A histidine just behind the first methionine is the most distinctive residue of this site on HypA, a bacterial hydrogenase maturation factor. From there the site runs along a helix and takes in a neighbouring strand and loop. The binder is a nanobody, numbered sequentially rather than by an antibody scheme. Every structure and binding effect described here is computed, not measured.

The target sequence: MHEVGITRSIIEIAERSARDQGASKILSVTVEIGALSGVMAEAVEFCFEACSCGTFLEGATLIIEQIAGRGRCRECGTEAAIDTFTFACPACGEFALDRLQGDELRIREMEID

The starting nanobody: EVQLVESGGGLVQAGGSLRLSCAASGFTSSPDLMTWYRQAPGKEREWVAAIFESGSTEYADSVKGRFTISRDNSKNTVYLQMNSLKPEDTAVYYCNVLSEVRPGDLKMYWGQGTQVTVSS

Backbone model:
């Protein structure tokens, strides 16, 4: 499952950050996952405990903040909620939507011991 | 201005071999995870193989023992050596890279795909 690889990568990055701060244990990690990222938050939650065994994150609390997709039309300036199937501006119909948010895959914060 | 460029696809007879390459450019550091996916006509995209920055690898059961993923970090390139090819391996093969673009900030990139066709 591809979210196993993503989850392991998040854990490795969190461990590196904790080591850089002189810690060897992480109590919690908050991850932002955008609706347009292609990553399913539920799958990350599902595999987190198994992936975290033997790491600084073993037993840690995973908090996922899902970030809605939003876009802005270059032609008319309208901001709108978007999903992966939104191609045209809902106000003017032009194929000119720029993503403002929704691509996130980010460790927002960590609580270290 | 990250780019992923796949190459090495083509037509091959069953039992044959192909080597796919995916050259990744525009990254400031070594990618954290490089993955091959494939999609046959009318089917969902499926995970094939992955290689981590550490060199650790994982494979789908359907390709274990036949496919080998490797990476050359000096060129930011991932390879897929495909041996003992079968008609069911026919698909468009996609390269995927997960990379830390700022501390704690990950981004996923996809290539355009390369066609592999295995004739019986």
């Amino acid at each position: 499952m591809h979210e196993v690889g993503i989850t392991r990568s998040i854990i490795e990055i969190a461990e590196r950050s904790a080591r850089d701060q002189g810690a060897s244990k992480i109590l919690s990690v908050t991850v932002e996952i955008g609706a347009l990222s292609g990553v399913m938050a539920e799958a990350v939650e599902f595999c987190f405990e198994a992936c975290s065994c033997g790491t600084f994150l073993e037993g840690a609390t995973l908090i996922i903040e899902q970030i809605a997709g939003r876009g802005r039309c270059r032609e008319c300036g309208t901001e709108a909620a978007i999903d992966t199937f939104t191609f045209a501006c809902p106000a003017c119909g032009e194929f000119a939507l720029d993503r403002l948010q929704g691509d996130e895959l980010r460790i927002r914060e960590m609580e270290i011991d | 201005e990250v780019q992923l460029v796949e190459s090495g696809g083509g037509l091959v007879q069953a039992g044959g071999s192909l080597r796919l390459s995916c050259a990744a450019s525009g990254f400031t550091s070594s990618p954290d995870l490089m993955t091959w996916y494939r999609q046959a006509p009318g089917k969902e995209r499926e995970w094939v193989a992955a290689i981590f920055e550490s060199g650790s690898t994982e494979y789908a059961d359907s390709v274990k023992g036949r496919f080998t993923i490797s990476r050359d970090n000096s060129k930011n390139t991932v390879y897929l050596q495909m041996n003992s090819l079968k008609p069911e391996d026919t698909a468009v093969y996609y390269c995927n890279v997960l990379s830390e673009v700022r501390p704690g900030d990950l981004k996923m990139y996809w290539g355009q795909g390369t066609q592999v066709t295995v004739s019986s």

Each trial makes substitutions in the template, the best nanobody so far, and is compared with it.

Met108, in the binder's CDR3, rests against the target's Ile6. Which direction does binding move with M108L?

Prediction: Hardly anywhere, so the template stays. Leucine keeps the contact with Ile6 and also reaches the target's Val39. One flexible or branched hydrocarbon-rich side chain seems to serve about as well as the other.

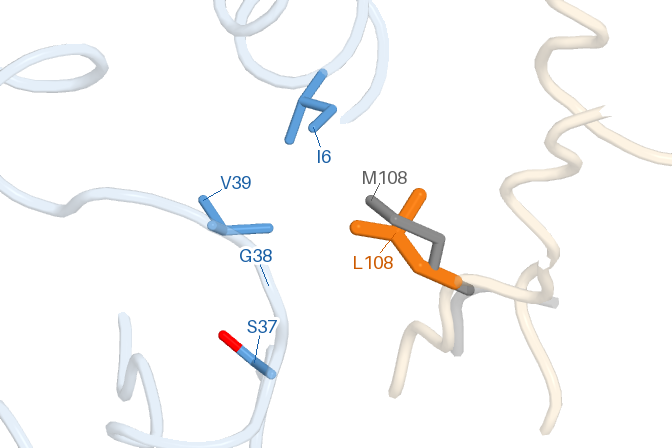
M108L beside the target's Ile6 and Val39, with the old side chain gray, the new one orange and target residues blue. Dashes in these pictures mark polar contacts in a single prediction; the text goes by what most predictions agree on, which may be fewer bonds.

Leu33 in CDR1 lies over the target's Gly5, while Ser56 in CDR2 just grazes its Arg8. Would L33R/S56T hurt how this binder sticks to the target?

Prediction: Yes, badly, and no reliable complex emerges. Glycine leaves a bare patch on a helix, which a charged arginine may cover poorly, though the threonine could share the blame.

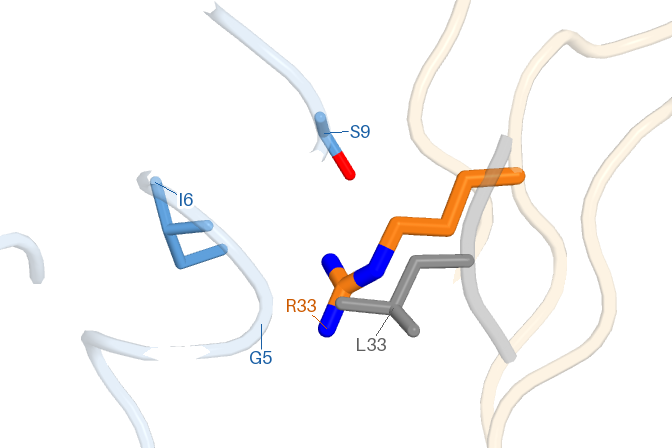
L33R with the target's Gly5, Ile6 and Ser9.

Leu98 in CDR3 packs against the target's Ile6. After L98H, how well does this binder bind?

Prediction: Probably far less well, with no dependable placement on the target. This substitution acts alone, and it suggests that a flat, polar ring is a poor replacement for leucine beside Ile6.

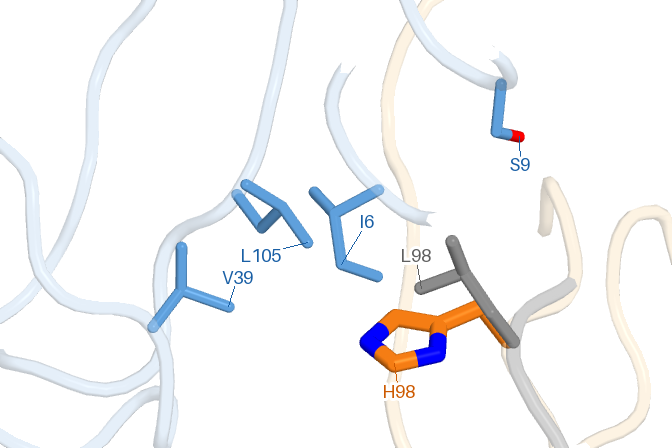
L98H among the target's Ile6, Ser9, Val39 and Leu105.

Leu33 still covers the target's Gly5, and Ser56 still brushes its Arg8. Which direction does binding move with L33D/S56G?

Prediction: Steeply downward. Asp33 hydrogen-bonds to the target's Ser9 but brings a negative charge near its Glu12, and Gly56 makes no lasting contact. Lost packing and charge repulsion plausibly outweigh the new bond, although the two substitutions cannot be separated.

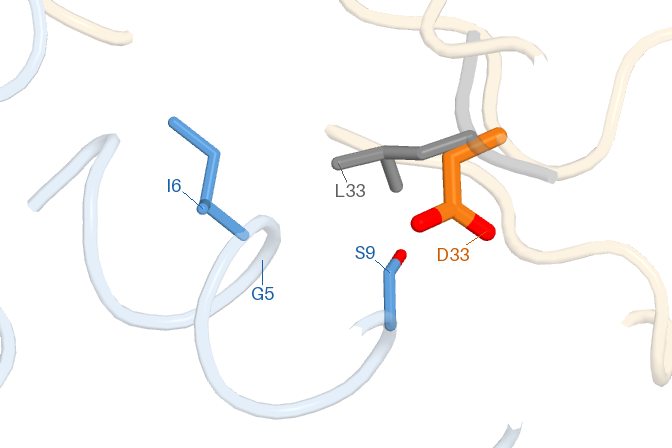
L33D near the target's Gly5, Ile6 and Ser9.

Would M108P, replacing the methionine that leans on the target's Ile6, hurt how this binder sticks?

Prediction: Yes, severely, leaving the binder's position uncertain. Since leucine is tolerated here, the likely trouble is proline's short reach or its constrained backbone, which may distort the end of CDR3.

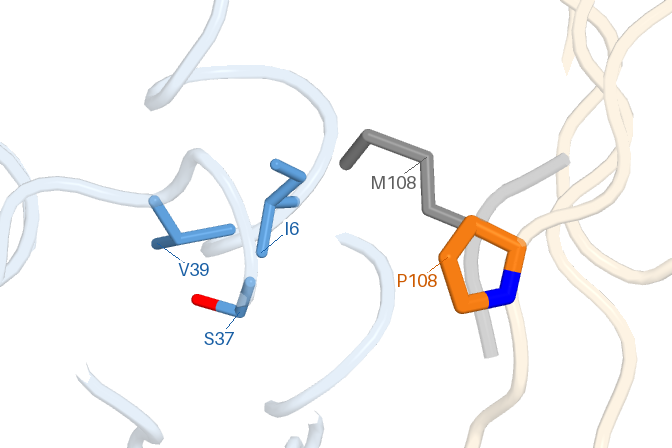
M108P near the target's Ile6, Ser37 and Val39.

The binder's Leu33 and Leu98 sit on neighbouring target residues, Gly5 and Ile6. After L33T/L98W, how well does this binder bind?

Prediction: Probably much less well, and no convincing complex forms. Threonine is shorter and more polar than leucine, while tryptophan is far bulkier. Either could spoil the fit against the helix.

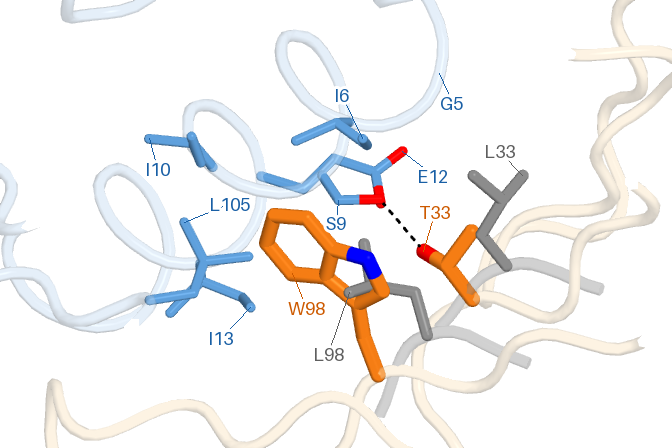
L33T/L98W along the target's helix from Gly5 to Ile13, with its Leu105 nearby.

Glu100 in CDR3 packs on the target's Ile13 and forms a salt bridge with its Arg16, while Leu33 covers Gly5. Which direction does binding move with L33V/E100H?

Prediction: Far downward, with no trustworthy binding arrangement. Histidine gives up the negative charge that complements Arg16, and valine shortens the reach toward Gly5. Both may contribute.

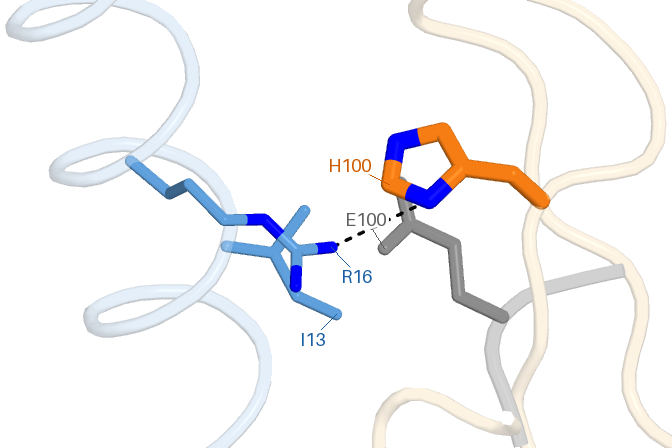
E100H facing the target's Ile13 and Arg16.

Asp32 in CDR1 also forms a salt bridge with the target's Arg16, and Gly104 in CDR3 makes a backbone hydrogen bond with its Ile107. Would D32P/G104H hurt how this binder sticks?

Prediction: No, it should help, actually, and this becomes the template. His104 keeps the backbone bond, packs against the target's Ser17 and Ile107, and hydrogen-bonds to Ser17. Pro32 loses the salt bridge and only skims the target's Ser9 and Ile13, while the binder's Met108 shifts from Ile6 to Gly38. A side chain at 104 may fill unused space, and proline may steady CDR1, but neither can claim the gain alone.

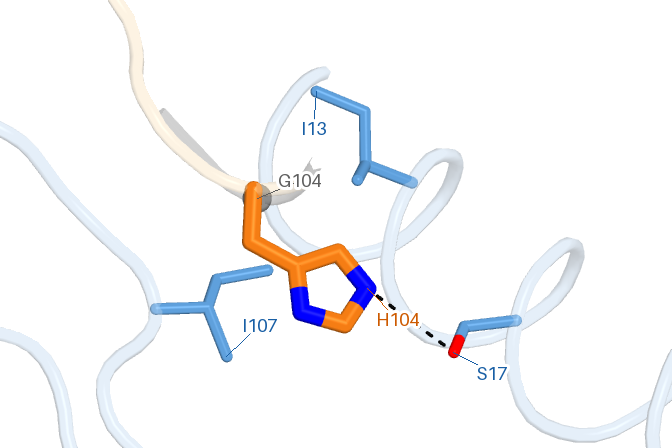
G104H beside the target's Ile13, Ser17 and Ile107.

Leu33 now touches the target's Gly5 and Ile6. In CDR3, Leu106 packs on the target's Ile13 and Leu105 and pairs with the latter's backbone. After L33F/L106T, how well does this binder bind?

Prediction: Probably far less well, and the binder finds no clear placement. Threonine may underfill the greasy space between helix and strand, or phenylalanine may crowd the helix.

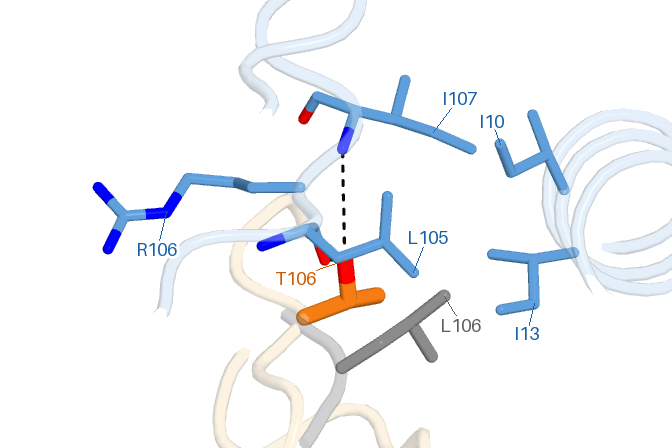
L106T among the target's Ile10, Ile13, Leu105 and Ile107.

Glu58 in CDR2 forms a salt bridge with the target's Arg8, and His104 contacts its Ser17 and Ile107. Which direction does binding move with E58M/H104I?

Prediction: Sharply downward. Met58 only grazes the target's Val4, Gly5 and Arg8. Ile104 keeps the backbone bond and packs on the target's Ile13 and Ile107, but leaves Ser17. Two polar interactions disappear, though that alone need not account for so large a fall.

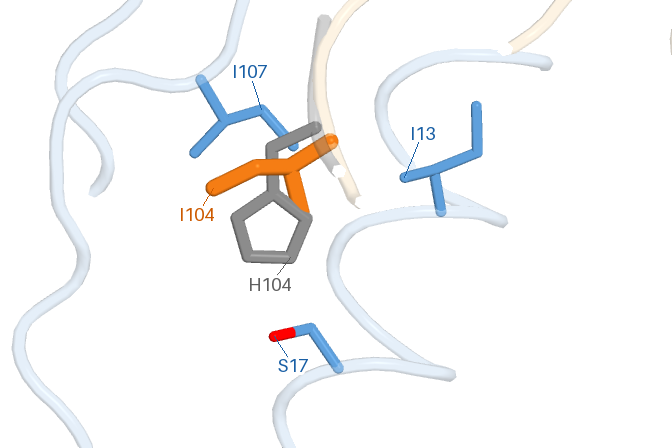
H104I with the target's Ile13, Ser17 and Ile107.

Glu58 thus remains paired with the target's Arg8, and His104 with its Ser17 and Ile107. Would E58L/H104L hurt how this binder sticks?

Prediction: No, it should help, and both leucines enter the template. Leu58 lightly touches the target's Val4 and Arg8, and Leu104 has the same partners that isoleucine had. The same two polar interactions are gone, so they appear dispensable. The contacts do not explain the opposite outcomes, though isoleucine's branching next to the backbone may matter.

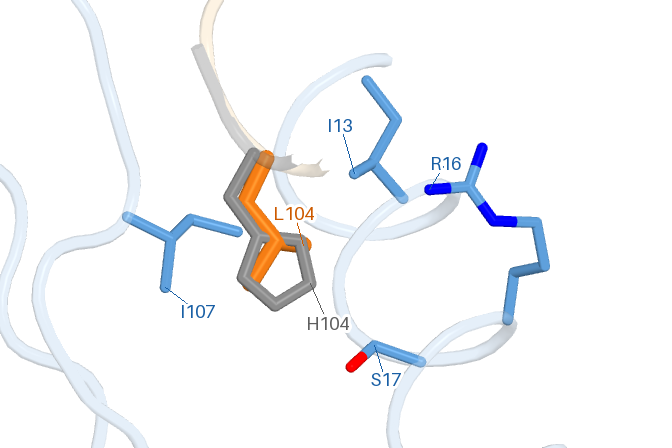
H104L near the target's Ile13, Arg16, Ser17 and Ile107.

Leu104 packs on the target's Ile13 and Ile107 and bonds to the backbone of Ile107. After L104E, how well does this binder bind?

Prediction: Probably less well than before. Glutamate retains those contacts and adds a hydrogen bond to the target's Ser17. The cost of holding a charge against two isoleucines likely exceeds what that bond returns.

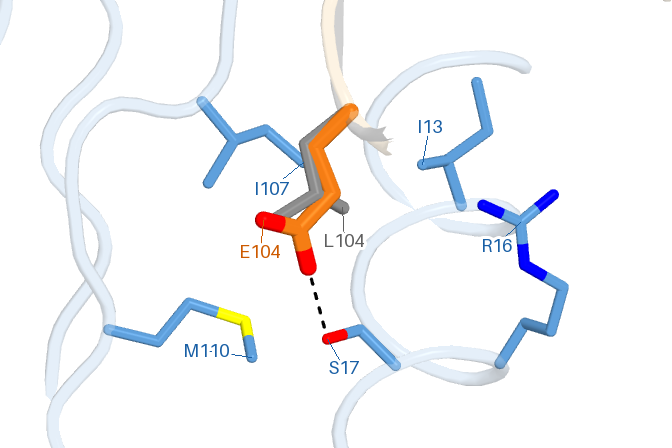
L104E amid the target's Ile13, Arg16, Ser17, Ile107 and Met110.

Val101 in CDR3 has no lasting contact with the target. Which direction does binding move with V101I?

Prediction: Nowhere; it stays about flat, and valine remains. Isoleucine does not engage the target either, so its extra carbon presumably has nothing to pack against.

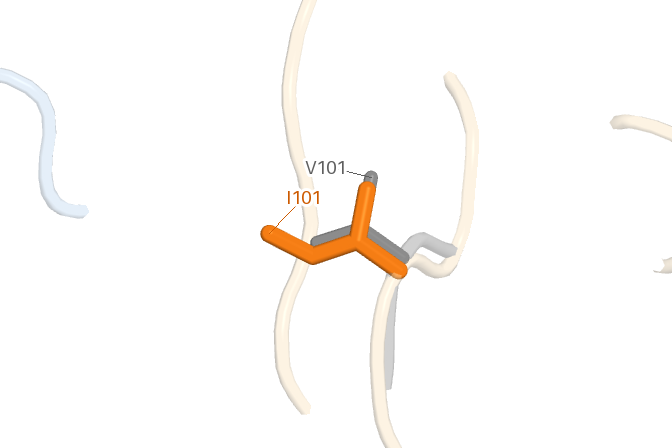
V101I, with no target residue near enough to be drawn.

Would L104M, replacing the leucine against the target's Ile13 and Ile107, hurt how this binder sticks?

Prediction: No, likely no real effect, and the template keeps leucine. Methionine reproduces the packing and the backbone bond, which suggests that the position accepts more than one long, uncharged side chain.

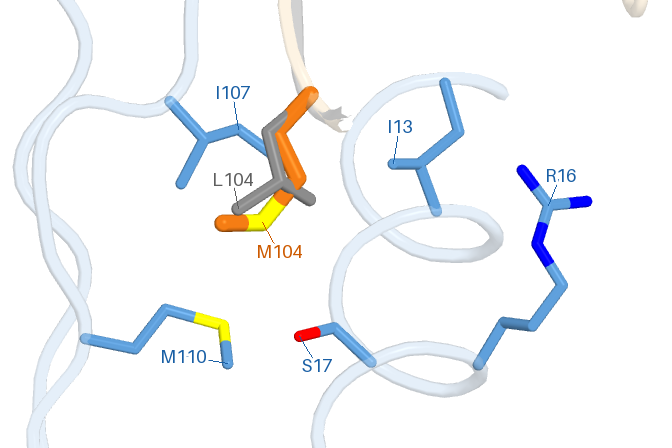
L104M amid the target's Ile13, Arg16, Ser17, Ile107 and Met110.

Asp105 in CDR3 lies against the target's Arg106 and forms a salt bridge with it, while Leu33 covers Gly5 and Ile6. After L33V/D105E, how well does this binder bind?

Prediction: Probably much less well. Glu105 preserves both interactions and the binder's Met108 regains the target's Ile6, but Val33 barely reaches its Gly5 and Ser9. Suspicion falls on the valine, without clearing the glutamate.

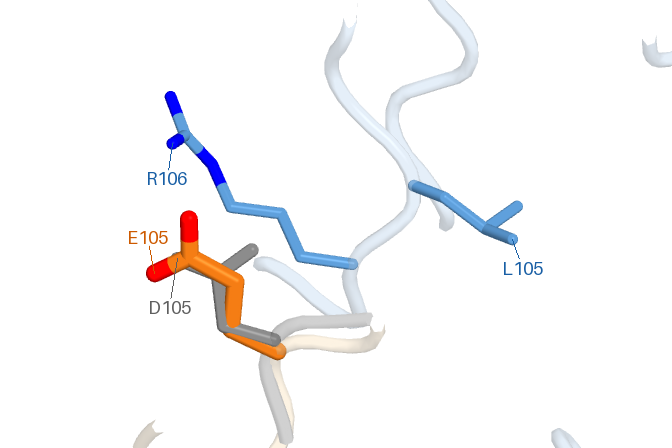
D105E next to the target's Leu105 and Arg106.

Phe52 in CDR2 packs on the target's Gly5 and Arg8, near Leu33 on Gly5 and Ile6. Which direction does binding move with L33G/F52L?

Prediction: Downward. Gly33 loses touch with the target, and Leu52 settles on its Arg8 and Glu12. The binder's Trp47 gains the target's Val4, and its Glu53 makes a hydrogen bond involving the backbone with Glu12, at the price of close like charges. CDR3 loses packing on the target's Ile13 and Arg106, as though the whole binder has shifted.

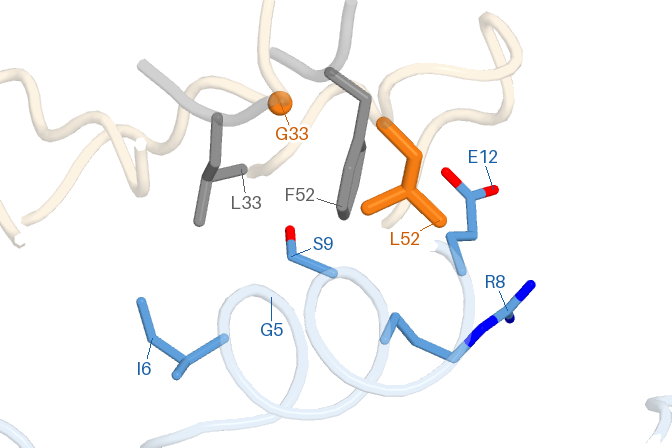
L33G/F52L against the target's Gly5, Ile6, Arg8, Ser9 and Glu12.

Would F52L alone, replacing the ring on the target's Gly5 and Arg8, hurt how this binder sticks?

Prediction: No, it should help, and it joins the template. Leu52 packs on the target's Arg8, Ser9 and Glu12. The binder's Pro32 now rests on Ile13 and its Leu58 on Val4, although Leu104 lets go of Ile13. The smaller side chain may let the helix seat more closely. Because this design differs from the previous variant only at 33, that variant's loss traces to L33G.

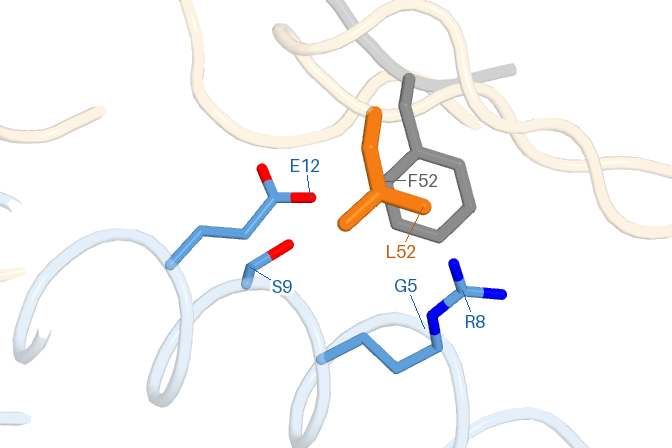
F52L beside the target's Gly5, Arg8, Ser9 and Glu12.

Leu52 lies along the target's Arg8, Ser9 and Glu12, and the binder's Leu106 touches the target's Ile13 and Leu105. After L52R/L106V, how well does this binder bind?

Prediction: Probably far less well, with no credible complex, so the template stands. Arginine could pair with Glu12 but would also approach the positive Arg8, and valine may be too short to span helix and strand. Their separate effects are unknown.

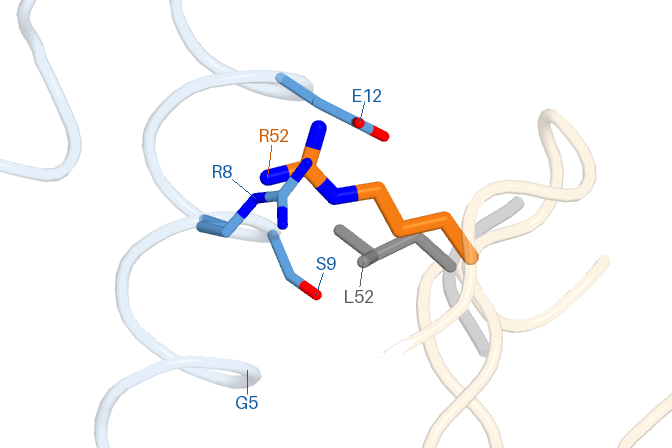
L52R, laid onto the template's pose, near the target's Gly5, Arg8, Ser9 and Glu12.

The best design overall carries D32P/F52L/E58L/G104L and is predicted to bind far better than the starting nanobody, with a confidently modelled interface.

Its sequence: EVQLVESGGGLVQAGGSLRLSCAASGFTSSPPLMTWYRQAPGKEREWVAAILESGSTLYADSVKGRFTISRDNSKNTVYLQMNSLKPEDTAVYYCNVLSEVRPLDLKMYWGQGTQVTVSS

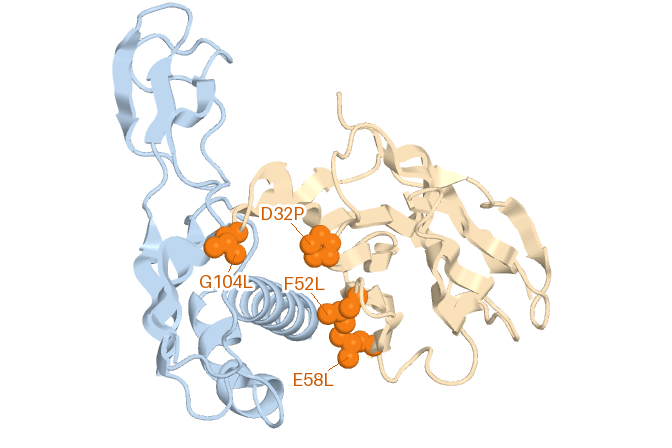
The whole final complex, with the target pale blue, the binder pale orange and the side chains that differ from the start as orange spheres.

What does this target want from a binder? The predictions favor nonpolar packing along its helix, especially from leucines: the binder's Leu33 over Gly5 and Ile6, and Leu52 along Arg8, Ser9 and Glu12. Pro32 and Leu58 extend that surface, although each arrives with another substitution. Along the target's strand, they favor backbone pairing from binder positions 104 and 106, with leucine or methionine at 104 and leucine at 106.

Around this core, the final model keeps salt bridges from the binder's Glu100 to Arg16 and Asp105 to Arg106. Its Ser54 and Ser56 hydrogen-bond to the target's Glu12 and Arg8, and the framework residues Tyr37 and Trp47 meet the target's His2.

The predictions argue against glycine at binder position 33, histidine at 98, glutamate at 104 and proline at 108. Every variant that replaces Leu33, Leu98 or Leu106 is predicted to bind worse, though most carry a second substitution. At this site, a well-fitting nonpolar side chain appears to be worth more than an extra hydrogen bond.